User: The target is a flagellar basal-body/hook protein C-terminal domain-containing protein from Gammaproteobacteria: MALSEIKAIAAQGLDYQRVLLEAAGLNIANANKTVKPGQSVPLYHVSAQNQTFAEMVSGQDSEPQVIAEVASLKSSYSPSDPTADSHGLVWRPDIDTTQQLIDVTRANRAYEANLRIYNAASSMGKSILQLGNN
The starting design is a 70-residue minibinder: VSRSSHIPGVSERERREIFRHFRRKAREYAGGDPRAAARVLAAYESVWDAIAANEDARIRRLLLRKLLAL

Modelled complex:
């Protein structure tokens, strides 16, 4: 019971970090896109941030998902750019790529930590089973 | 085992009590076989160290509770 719960919690952590990496990667990929009048660029987030303790223990929690919102925009003066508006402004999503890269690094470390927990718990289960729990 | 990793929020006294518990459980699982008890204790330590490496305090606390319940 408790050992399988440890593995389930670690596996849920692996999945959450994988989805977080996907969202951050999409945001980094979108950071340099220019936005024409009437267009928008998505900003991606992870949906399952309010997981309850009971959901974690029972294994009946929501699957984390990438969700999108309309990104805030920032402008720069570049009148020679073909995407410039009538005032010479080029519009891009207001995405802090440095922060996204920091978040990627943190998510990778969290992924590895959860993987270590999962593997250690699996090995412990094998050791206990080999003791002849008949 | 004196070489187990530190978990934030667990005092040295608490850690010693927890590892006394792990040693007792390992002997129970092993049915008096000291080599088997050593293997089970090493498994407890391995999971403990993996939990300690997790930076999320909420997750560490949850996982530690489950480990202690074994």
How does it sit on the target?

Reply: All structures and binding effects here are computed predictions, not measurements. The binder's third helix lays I59, L62, L63 and L67 against a hydrophobic patch formed by target I6, I9, F53, M56 and I117, with the terminal L70 reaching target A2, L3 and M124. Its second helix sets A43, Y44, V47 and A50 along target R116, I117, A120 and M124, and its first rests Y29 on target I128. Salt bridges join binder E55 to target R109 and binder K66 to target E5.

User: Would I51Y make the binder stronger or weaker?

Reply: Much weaker, by prediction. I51, in the binder's second helix, only grazes target I117. With tyrosine, the binder has no reliable placement, which suggests there is little room for a ring despite the light contact.

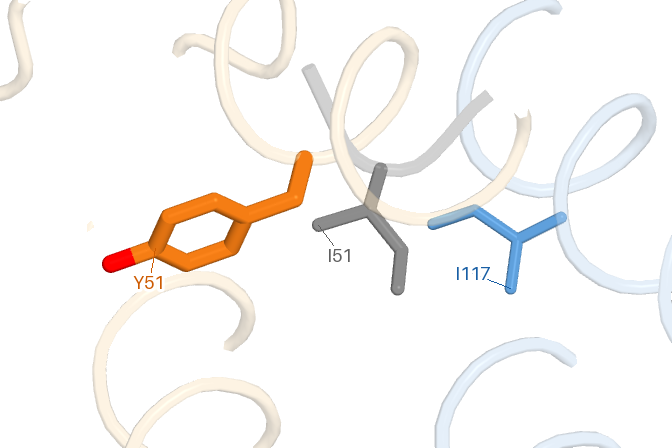
I51Y, with the old side chain in gray, the new one in orange and target I117 in blue. These views use one predicted model apiece and draw its polar contacts as dashes; the text follows the consensus of the predictions, so the two can differ.

User: Would you expect K66F to help the binder engage the target?

Reply: No, it is predicted to hinder engagement. K66, in the third helix, lies against target E5 and I6 and pairs its charge with E5. Phenylalanine cannot form that salt bridge, a likely cost, though its own contacts are uncertain.

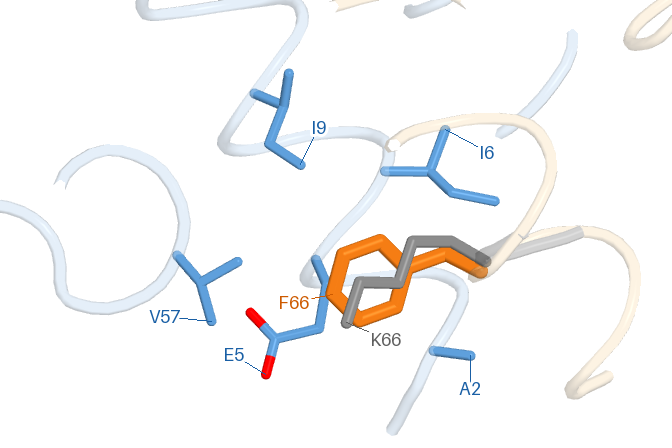
K66F with target A2, E5, I6, I9 and V57.

User: Should I expect L62Q to boost binding?

Reply: No, expect a decline. This third-helix leucine nestles against target I9, F53 and M56. The variant's pose is unresolved, but a polar amide probably suits those oily neighbors poorly.

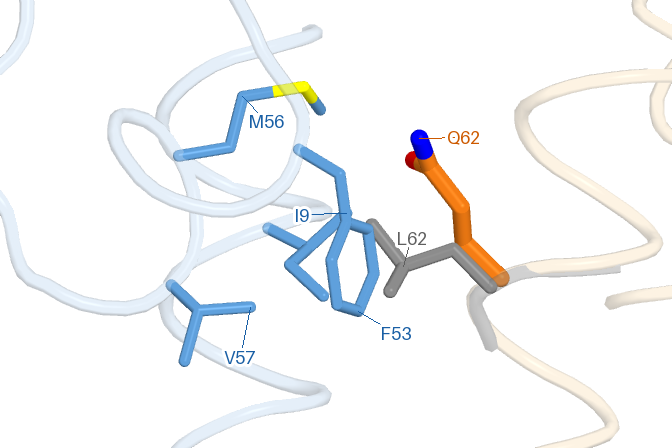
L62Q with target I9, F53, M56 and V57.

User: Is A50M a gain, a loss or neutral for binding?

Reply: A large predicted loss. A50 tucks its methyl group from the second helix against target R116 and I117. Methionine yields no dependable arrangement, perhaps because its length holds the helices apart.

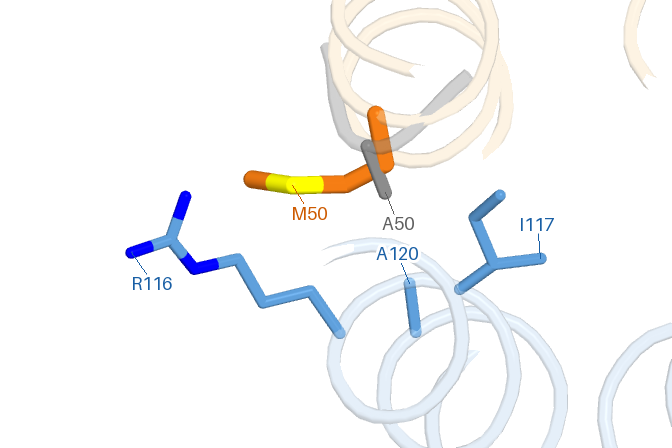
A50M with target R116, I117 and A120.

User: Would A50Y give a stronger or weaker binder?

Reply: A far weaker one is predicted. A bulky ring replaces the methyl beside target R116 and I117, and the docking becomes uncertain. As with methionine, crowding is a plausible cause.

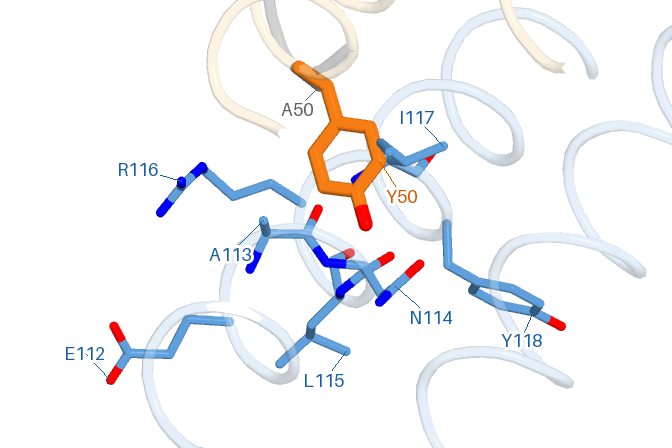
A50Y laid onto the earlier design's pose, with target E112 through Y118.

User: Would Y44L help engagement?

Reply: No, it is expected to hinder it. Y44, in the second helix, leans on target M124, while leucine's contacts cannot be assigned. Aromatic rings often pair well with methionine, so hydrophobicity alone may not be enough here.

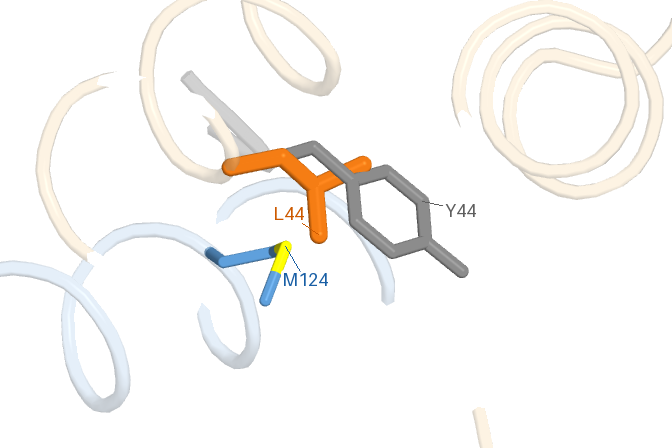
Y44L with target M124.

User: Should I expect a boost from A69E?

Reply: Yes, a boost is predicted, and this variant becomes the current lead. A69, late in the third helix, just brushes target A2. The glutamate sits near target E5, where like charges would ordinarily repel, so the contacts do not explain the improvement.

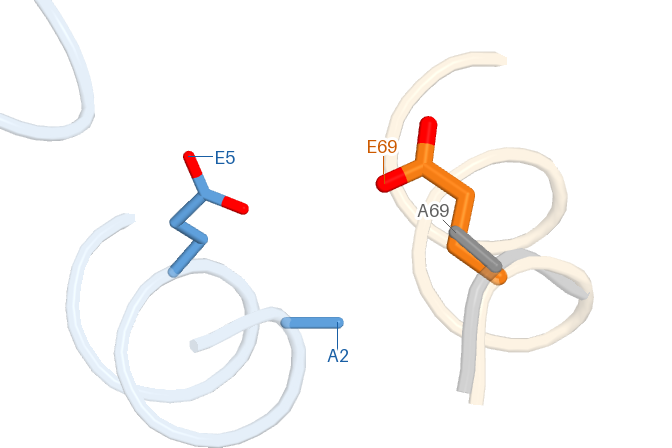
A69E with target A2 and E5.

User: How would you label L62E on that lead: gain, loss or neutral?

Reply: A large computed loss. In the current lead, L62 rests on target F53 and M56; with glutamate, no trustworthy pose emerges. Burying a charge is costly, and together with L62Q this suggests that the patch needs a nonpolar partner.

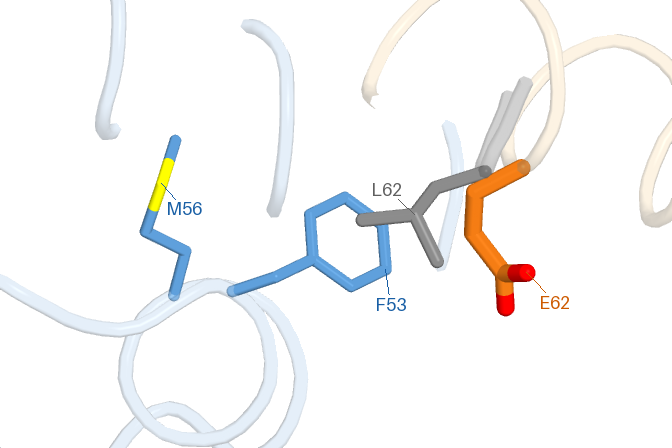
L62E with target F53 and M56.

User: With N54Q, would you call the binder stronger or weaker?

Reply: Stronger, as modelled, so N54Q joins A69E in the current lead. N54, in the loop after the second helix, only skims target A113, N114 and I117. Glutamine forms a hydrogen bond to target N114, probably because its extra methylene brings the amide within reach. Binder L62 also picks up contact with target V57.

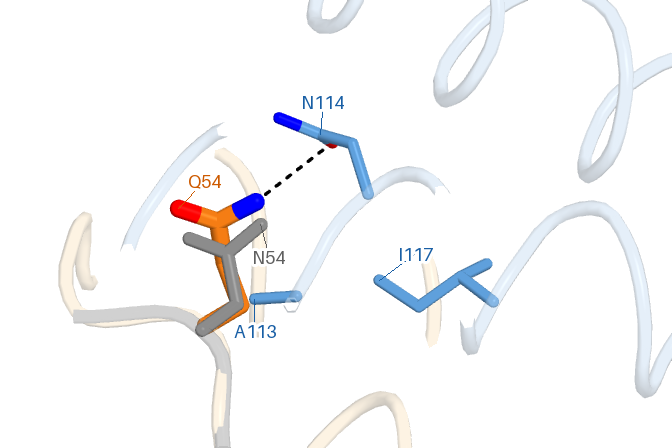
N54Q with target A113, N114 and I117.

User: Would you expect L70A to help engagement?

Reply: Yes, it is predicted to help, and the current lead now carries it too. The binder's terminal leucine touches target A2, L3 and M124, whereas alanine keeps only L3. A smaller end residue might settle more easily, but the contacts alone do not account for the gain.

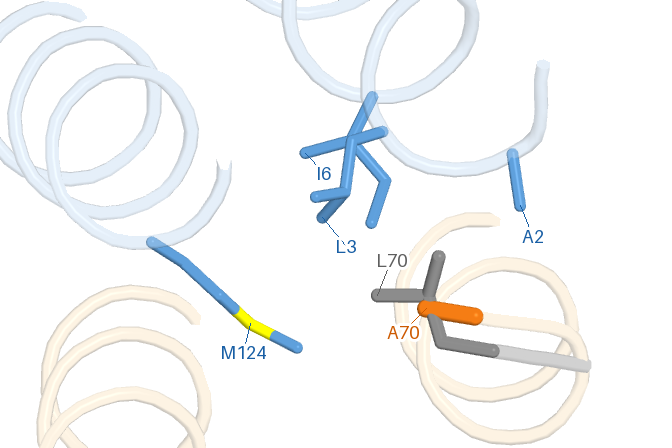
L70A with target A2, L3, I6 and M124.

User: Is R58L likely to boost binding?

Reply: No, expect about the same binding, so the current lead keeps R58. This third-helix arginine makes only glancing contact with target T52, and leucine does no more with target F53. Neither seems to contribute much.

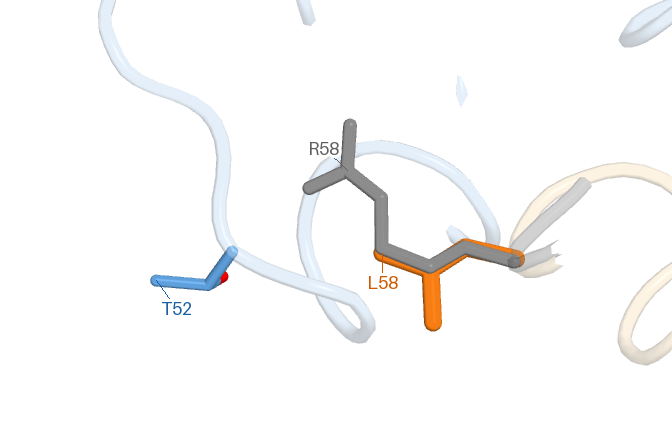
R58L with target T52.

User: Label A50W as a gain, a loss or neutral.

Reply: A large loss, by prediction. Alanine fits against target R116 and I117, while tryptophan leaves the complex without a convincing arrangement. Its double ring presumably needs more space than the site offers.

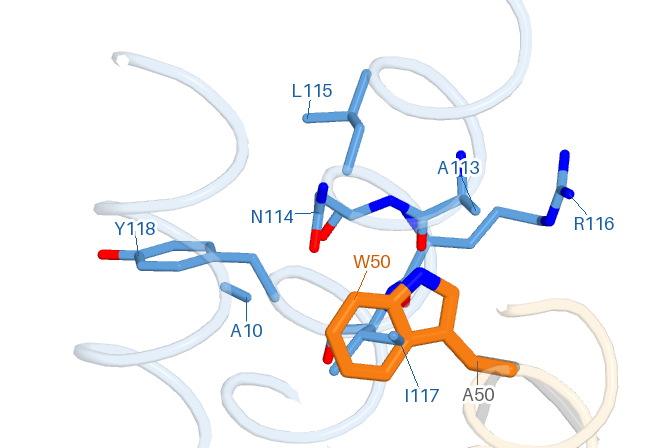
A50W laid onto the earlier design's pose, with target A10 and A113 through Y118.

User: Would A30M leave the binder stronger or weaker?

Reply: Much weaker, in the prediction. A30, in the first helix, scarcely reaches target L131, whereas methionine presses against both I128 and L131 of the target. That looks like a good hydrophobic match, so the contacts leave the decline unexplained. More contact need not mean a better design.

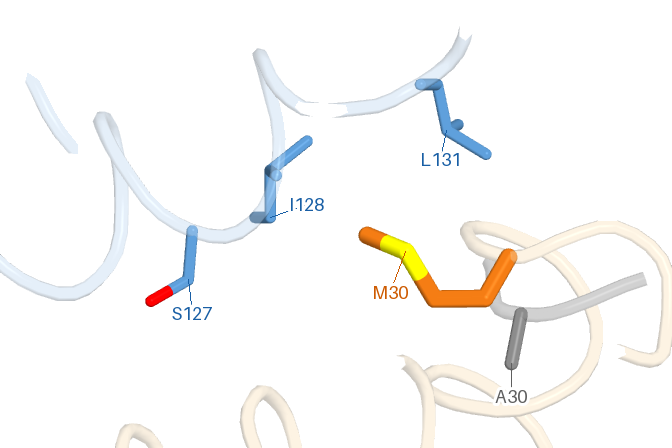
A30M with target S127, I128 and L131.

User: Would A50Y help the current lead engage the target?

Reply: No, it is expected to hinder engagement severely. Binder A50 still sits against target R116 and I117, and tyrosine again leaves the placement in doubt. The edits carried forward apparently open no extra room there.

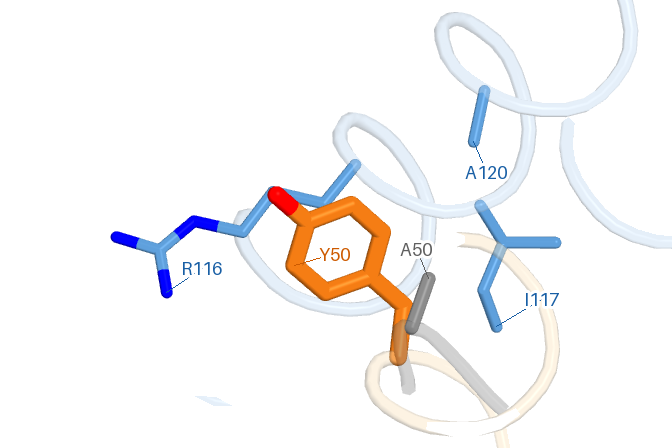
A50Y with target R116, I117 and A120.

User: Should I expect L63W to boost binding?

Reply: No, expect a steep decline. L63, in the third helix, fits among target I6, I9 and I117. Tryptophan is also hydrophobic, yet gives no settled pose, so it is probably too big for this pocket.

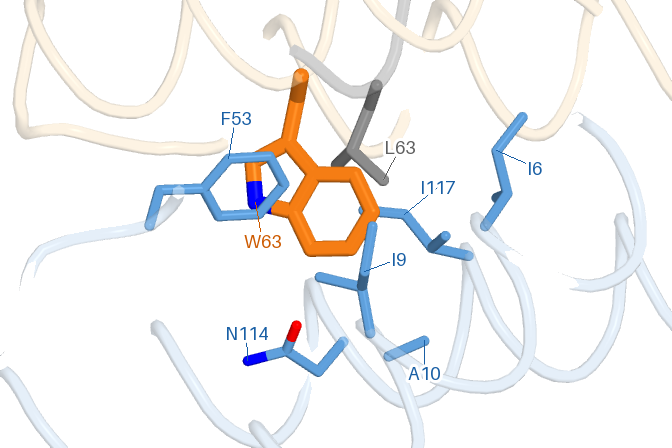
L63W with target I6, I9, A10, F53, N114 and I117.

User: Is V40G a gain, a loss or neutral?

Reply: A predicted loss. V40, in the second helix, lightly touches target I128 and L131, and glycine keeps no consistent contact. Glycine's flexibility may also loosen the helix.

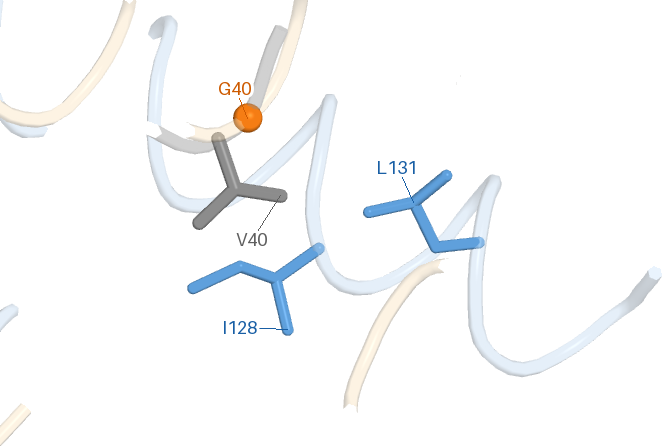
V40G with target I128 and L131.

User: Which design is best overall, and what does this target want from a binder?

Reply: N54Q+A69E+L70A is best, with a confidently modelled interface and far better predicted binding than the start. Its sequence is: VSRSSHIPGVSERERREIFRHFRRKAREYAGGDPRAAARVLAAYESVWDAIAAQEDARIRRLLLRKLLEA

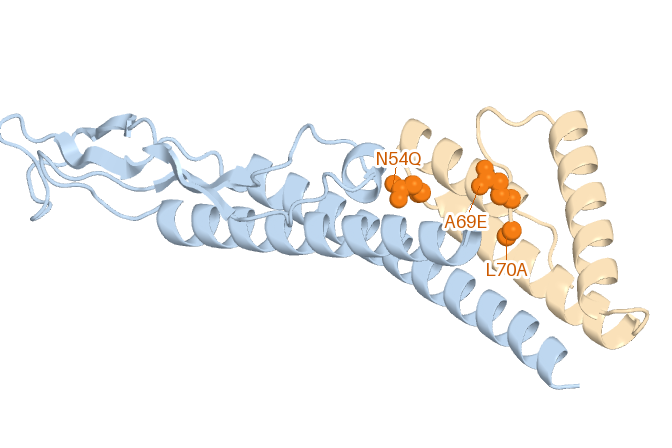
The final complex, with the target in pale blue, the binder in pale orange and the side chains of N54Q+A69E+L70A as orange spheres.

The predictions favor a closely fitted hydrophobic core: leucine at binder positions 62 and 63 for the patch around target I6, I9 and F53, tyrosine at 44 against target M124, and a small alanine at 50 beside target R116 and I117. Around it, they favor lysine at 66 to pair with target E5, glutamine at 54 to reach target N114 and, for less clear reasons, glutamate at 69 and alanine at 70. Binder Y29, A43, V47, E55, I59 and L67 also line the interface, though no variant tests them. The changes to avoid on the binder, by prediction, are added bulk at 30, 50, 51 or 63, a polar or charged side chain at 62, leucine at 44, phenylalanine at 66 and glycine at 40.